Tuning a minibinder against a transcriptional regulator

An arginine projects from a helix of the target, a transcriptional regulator, and meets polar side chains from both the first and fourth helices of a 76-residue minibinder. Around it lie glutamines, glutamates and further arginines.

Target sequence: MKNDVPNRREAAGLSQGELAEEVGVTRQTINAIERERYDPSLELAFELADHFDCRIEDLFEPELDGNGSEP

Starting binder sequence: PLSEVAKRDLKENMEDMLEILKKNTGEVAEEALGMGPEEQVKFFKEKKEKYKDELSDIDLEIMDDTIENMIEIINQ

Computed backbone of the complex, before any changes:
């Protein structure tokens, strides 16, 4: 899932391990999310969005498009 | 030049790699602490290959992700 976590984390001056500690996960979990190899749980997505003071849809681009974009 | 955040990230990535090696192989590879980041990447790729049959699929995936993250930081 495409996401803005690395940009927002770096803007906040945080390492992956520091962000991980703040939201209660491992550094490896943050790295996997940033590398798009792991989609966060709904709960973790809310925690990250709350940490960055934004909406989940501001942080993550879900892969939900089934055919709705064009006739 | 690397930012202070990037330096902390690289250090954390390197420390996680050392912990995986120590926990799973008993190897204490502290010589990596004295390497530049490009040398560390090469070093850990070699260790991953050396121990691939002794590391779990999960640990191999973590090592791969960590190495790739180190490479991205180096190339910023």
């Amino acid at each position: 899932m495409k996401n803005d976590v690395p940009n927002r984390r770096e803007a906040a001056g945080l390492s992956q391990g520091e962000l991980a500690e703040e939201v209660g996960v491992t550094r490896q979990t943050i790295n996997a999310i940033e590398r798009e190899r792991y989609d966060p749980s709904l709960e973790l997505a809310f925690e990250l969005a709350d940490h960055f003071d934004c909406r989940i849809e501001d942080l993550f681009e879900p892969e939900l498009d089934g055919n709705g974009s064009e006739p | 030049p690397l930012s202070e955040v990037a330096k902390r990230d690289l250090k954390e990535n390197m420390e996680d790699m050392l912990e995986i090696l120590k926990k799973n192989t008993g190897e204490v590879a502290e010589e990596a602490l004295g390497m530049g980041p490009e040398e560390q990447v090469k070093f850990f790729k070699e260790k991953k290959e050396k121990y691939k049959d002794e590391l779990s699929d999960i640990d191999l995936e973590i090592m791969d992700d960590t190495i790739e993250n180190m490479i991205e930081i180096i190339n910023q």

All structures and outcomes here come from computation, and none from experiment. Each step applies one or more replacements to the baseline, meaning the best binder so far.

Problem 1. The binder's T66, on helix 4, hydrogen-bonds to that arginine, target R27. Would T66I be worth keeping?

Solution. No, predicted binding declines sharply, and the model finds no convincing placement for the binder. A larger, wholly nonpolar side chain probably suits this polar spot poorly.

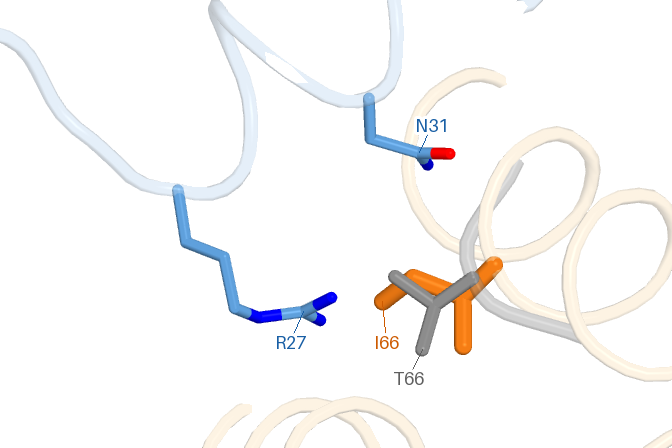
T66I beside target R27 and N31, with the old side chain in gray, the new one in orange and target residues in blue. In every panel, a dashed line is a polar contact in that particular model; the discussion ignores those that don't recur across predictions.

Problem 2. The binder's M14, on helix 1, has no lasting contact with the target. Does M14R leave binding better or worse?

Solution. Worse, by prediction. The arginine makes no lasting contact either. Elsewhere, binder E68 gains a salt bridge to target R35 and binder T66 loses its bond to target R27, among other shifts that do not clearly explain the decline.

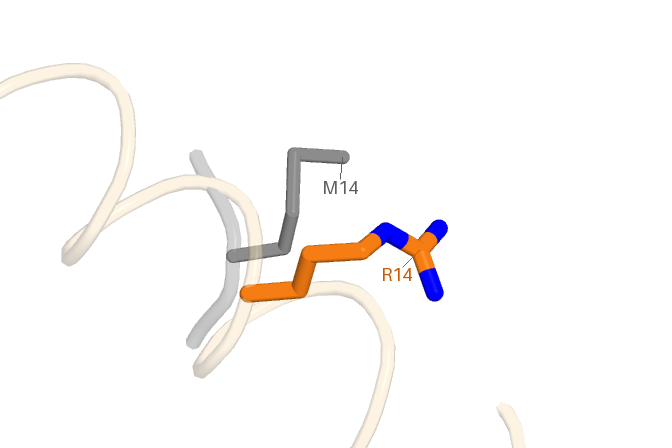
M14R, with no target residue near enough to be drawn.

Problem 3. On helix 1, binder R8 hydrogen-bonds to the backbone of target G13 and pairs with target E18. Binder E12 bonds to the target's S15 and G17 backbone, close to the like-charged E18. Would R8V/E12D help or hurt?

Solution. It is predicted to hurt badly, leaving no reliable bound arrangement. Valine cannot make arginine's polar contacts, and aspartate may fall short of glutamate's partners, but their effects cannot be separated here.

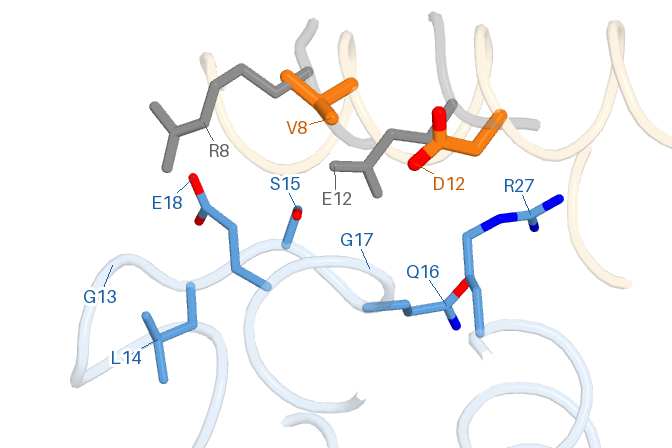
R8V/E12D with the target stretch from G13 to E18 and target R27.

Problem 4. Binder D9, on helix 1, forms a salt bridge with the target's R9, rests against its S15 and hydrogen-bonds to its Q16 backbone. How does D9T change affinity?

Solution. The model suggests it lowers it. Threonine only leans against target Q16. Aspartate probably fits because its carboxylate can both accept a backbone hydrogen bond and pair with arginine.

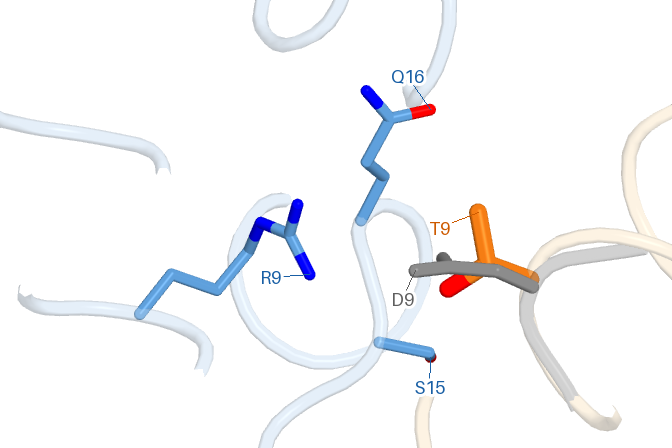
D9T with target R9, S15 and Q16.

Problem 5. Binder E61, on helix 4, just grazes target R37. Does the E61W variant bind less well than the baseline?

Solution. Yes, far less well in the prediction, which cannot settle on a complex. Losing so faint a contact hardly explains this, though the bulky indole may be hard to accommodate.

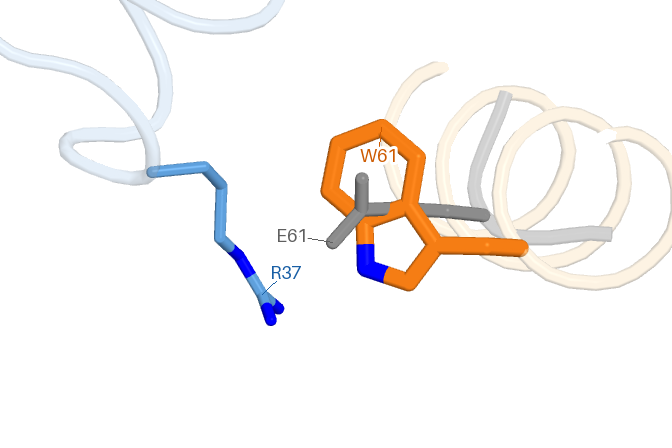
E61W beside target R37.

Problem 6. Binder N69, on helix 4, hydrogen-bonds to target Q16 and lies against target N31. If N69H were adopted, would it be worth keeping?

Solution. Yes, predicted binding improves greatly, and this becomes the baseline. Histidine keeps the bond to target Q16 and also presses against that residue, so the ring may add close fit while preserving polarity. Binder R8 and E12 now nestle against target E18 and R27, respectively. Binder T66 loses its bond to target R27, which suggests that this bond alone does not explain step 1.

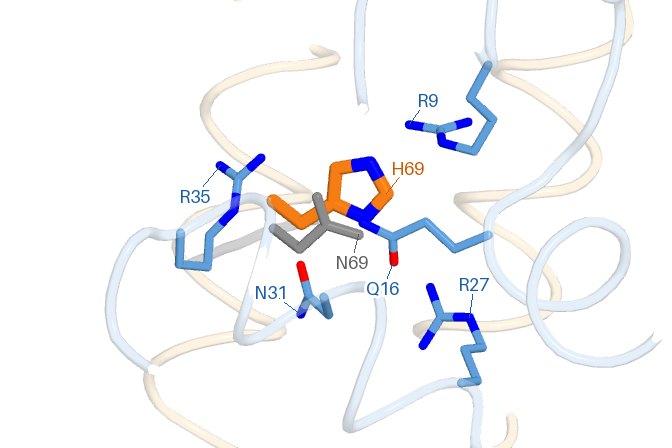
N69H among target R9, Q16, R27, N31 and R35.

Problem 7. In this baseline, neither binder K48, on helix 3, nor binder E61 consistently touches the target. Does K48L/E61I leave binding better or worse?

Solution. Much worse, as computed, with no dependable docking of the binder. The contacts offer no explanation, and neither replacement can be blamed individually.

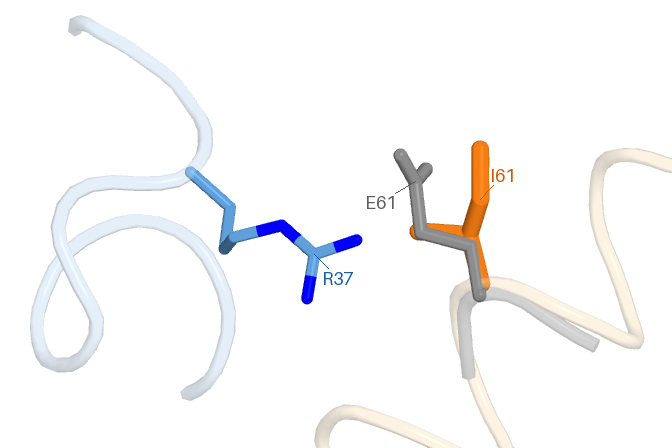
E61I beside target R37.

Problem 8. Binder T66 now only brushes target N31. Would T66N help or hurt the interaction?

Solution. It is predicted to help, and it joins N69H in the baseline. Asparagine hydrogen-bonds to target R27 and N31, while binder H69 gains contact with target R35. The amide reaches farther than threonine's hydroxyl and offers separate donor and acceptor groups, which likely suits these polar neighbors.

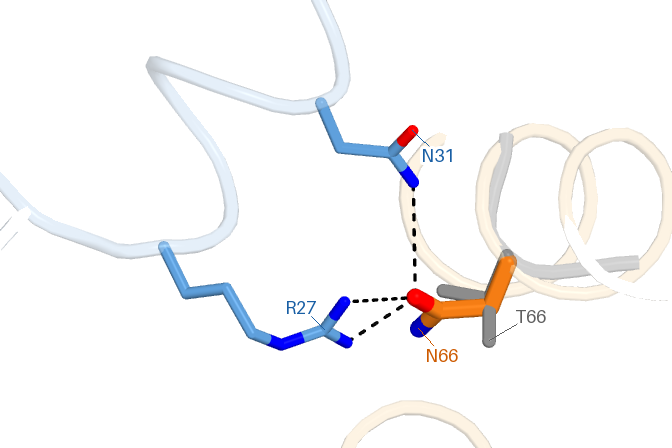
T66N with target R27 and N31.

Problem 9. Binder L33, on helix 2, makes no regular target contact, while binder H69 bonds to target Q16 and sits against target Q16 and R35. Would L33I/H69N strengthen the grip?

Solution. No, the modelled grip weakens. The isoleucine stays out of the interface, and the asparagine merely touches target N31. New salt bridges from binder E61 and D65 appear not to compensate. Losing the histidine is the likelier cause, given step 6, although L33I is not tested alone.

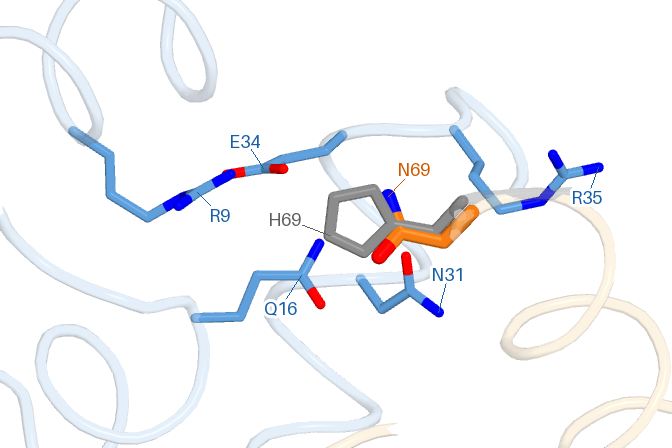
H69N with target Q16, N31, R35 and nearby residues.

Problem 10. Binder D9 retains its contacts with target R9, S15 and Q16, and lies near the like-charged target E10. Binder E68, on helix 4, touches target R35 and pairs with target R37. How does D9R/E68L change affinity?

Solution. Predicted affinity falls steeply, and no trustworthy complex emerges. Both replacements remove an acid facing a target arginine, and D9R may add repulsion. Either or both could be responsible.

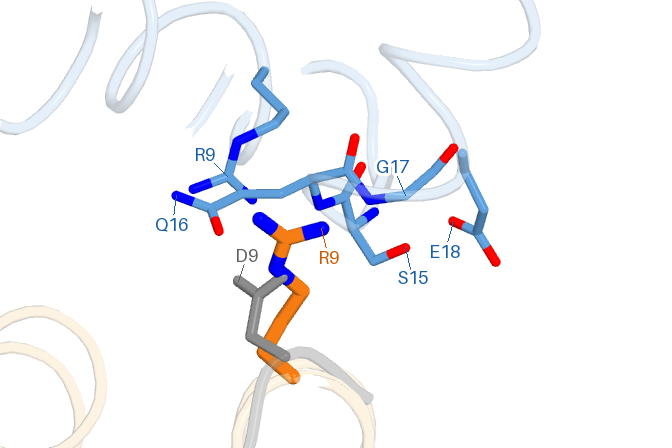
D9R, with the variant laid onto the earlier design's pose, near target R9 and S15 through E18.

Problem 11. Binder I62, on helix 4, rests against target Q28. Does the I62V variant bind less well than the baseline?

Solution. No, it is expected to bind about as well, and the baseline keeps I62. Valine still reaches target Q28, although binder D16 loses its hydrogen bond to that residue. The smaller branched side chain seems sufficient.

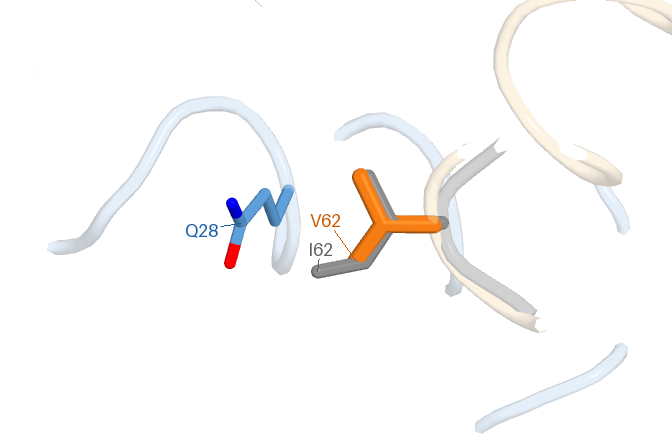
I62V beside target Q28.

Problem 12. Binder D9 engages target R9, S15 and Q16, and binder E68 engages target R35 and R37. Would D9Q/E68S be worth adopting?

Solution. No, computed binding declines greatly. Glutamine bonds to the backbone and side chain of target Q16 but forms no salt bridge, and serine has no lasting partner. Binder I62 also loses target Q28, and binder D65 and N66 lose their bonds to target N31. The missing negative charges plausibly matter, though their shares are unknown.

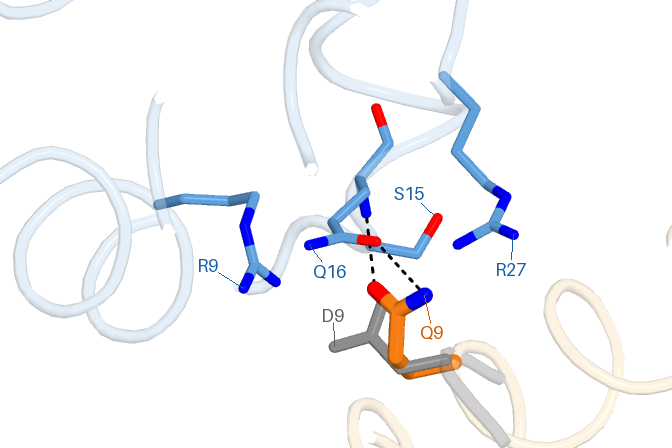
D9Q with target R9, S15, Q16 and R27.

Problem 13. Binder R8 bonds to the backbone of G13 in a target loop and forms a salt bridge with target E18. Does R8N leave binding better or worse?

Solution. Far worse, according to the model. Asparagine loses these contacts and only skims target S15. Arginine's length and positive charge probably let it span the loop and the glutamate, a reading that also fits step 3.

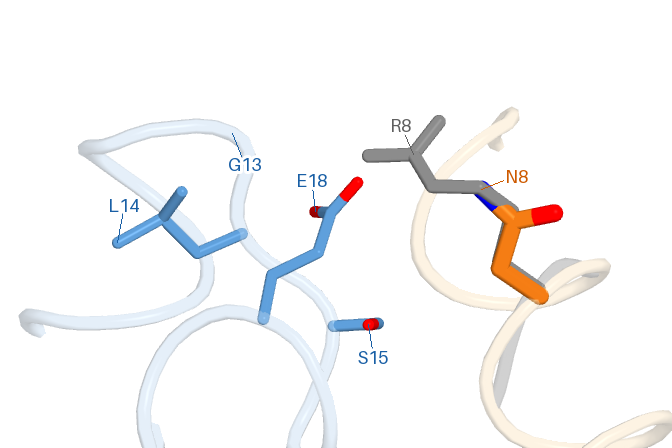
R8N with target G13, L14, S15 and E18.

Problem 14. Binder D64, on helix 4, has no stable target partner, while binder H69 contacts target Q16 and R35. Would D64Q/H69N help or hurt?

Solution. It hurts predicted binding severely. The glutamine finds no partner either. The asparagine bonds to target Q16 and touches target N31, but the ring's packing is gone, and binder N66 loses its bond to target N31. This again suggests that histidine matters, though D64Q may contribute.

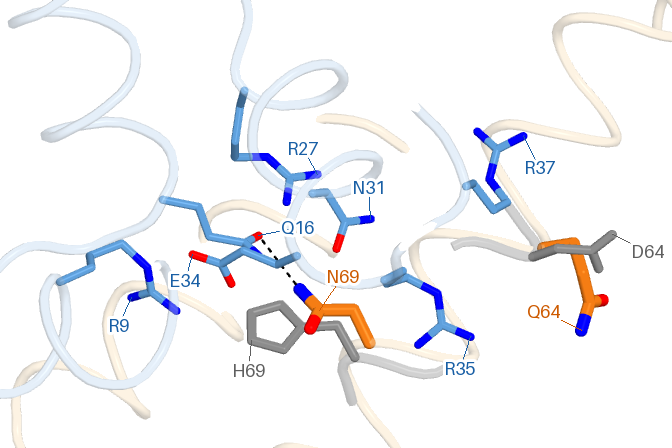
D64Q/H69N with target residues including Q16, N31, R35 and R37.

Problem 15. Binder H69 hydrogen-bonds to target Q16, with its ring against that residue and target R35. Would H69E strengthen the grip?

Solution. No, the predicted grip is much weaker. Glutamate keeps the bond to target Q16, touches target N31 and even pairs with target R27. However, binder N13 loses its bond to target R27, and binder E68 loses its salt bridge to target R37. A new charge pair apparently cannot make up for the ring and the disturbed contacts.

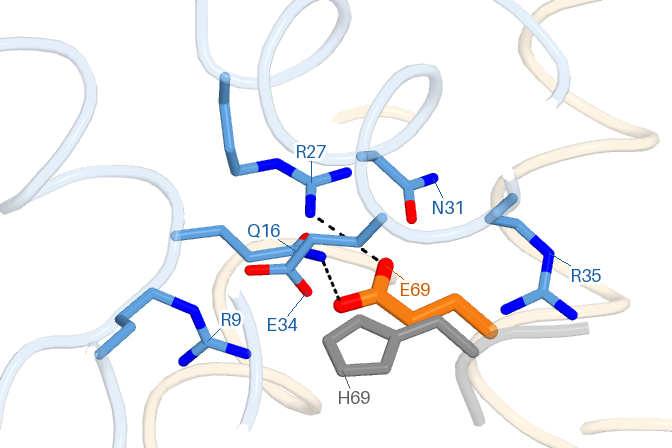
H69E with target residues including Q16, R27, N31 and R35.

Problem 16. Binder N66 bonds to target R27 and N31, and binder H69 meets target Q16 and R35. How does N66F/H69K change affinity?

Solution. It is expected to lower it greatly. Neither new side chain holds on to the target, and binder D65 loses its links to target N31 and R37. Phenylalanine may be too bulky and nonpolar, and lysine may be repelled by the target's arginines, but this step isolates neither.

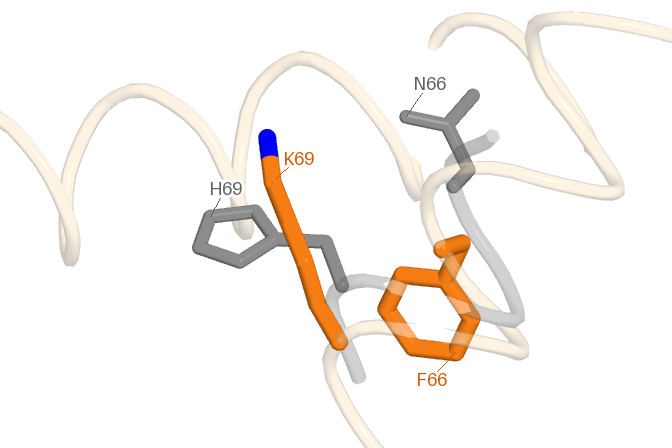
N66F/H69K, with the old binder laid onto the new pose and no target residue near enough to be drawn.

Problem 17. Binder M14 and E61 both lack persistent target contacts in the baseline. Does the M14R/E61I variant bind less well?

Solution. No, it is predicted to bind better and becomes the baseline. The isoleucine lies against target R37, the new arginine stays out of the interface, and binder N66 loses its bond to target N31. The added packing may help, but neither replacement earns sole credit. Both appear in poorer variants of earlier baselines, M14R alone and E61I with K48L, and the contacts do not explain the reversal.

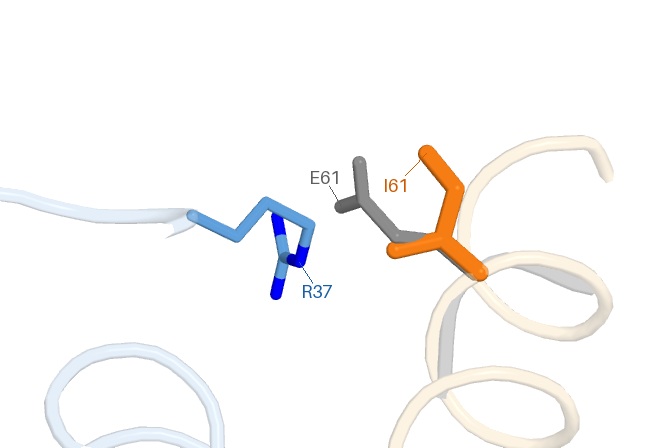
E61I with target R37.

The best design overall carries M14R/E61I/T66N/N69H. Its interface is modelled with confidence, and it is predicted to bind far better than the starting binder.

Final binder sequence: PLSEVAKRDLKENREDMLEILKKNTGEVAEEALGMGPEEQVKFFKEKKEKYKDELSDIDLIIMDDNIEHMIEIINQ

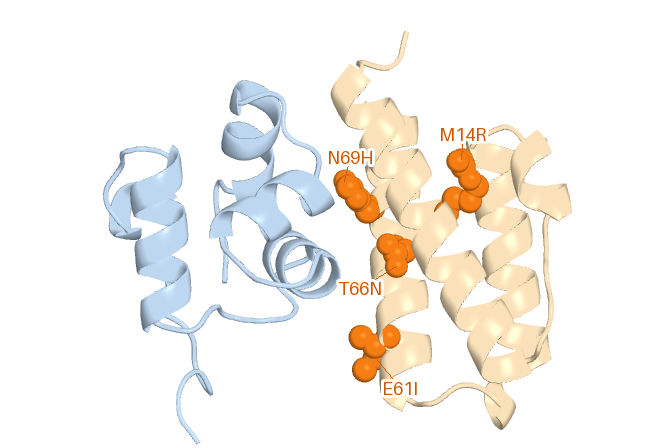
The whole final complex, with the target in pale blue, the binder in pale orange and side chains that differ from the start as orange spheres.

On binder helix 1, the predictions favor a long, positive R8 for the target's G13 backbone and E18, and an acidic D9 for the target's R9 and Q16 backbone. Binder E12, N13 and D16 gather around target R27, and binder V5 covers target G13 and L14, though none of these is tested alone.

On helix 4, they favor above all a histidine at 69, whose ring hydrogen-bonds to target Q16 and fits against it, followed by a small amide at 66 facing target R27. Binder D65 and E72 supply acids for target R37 and R35. Isoleucine and valine serve about equally at 62, while isoleucine at 61 is supported only together with M14R.

The predictions argue against shortening and neutralizing binder R8, removing the acid at 9, placing large nonpolar groups at 66 or tryptophan at 61, and giving up the histidine at 69, even for a new salt bridge.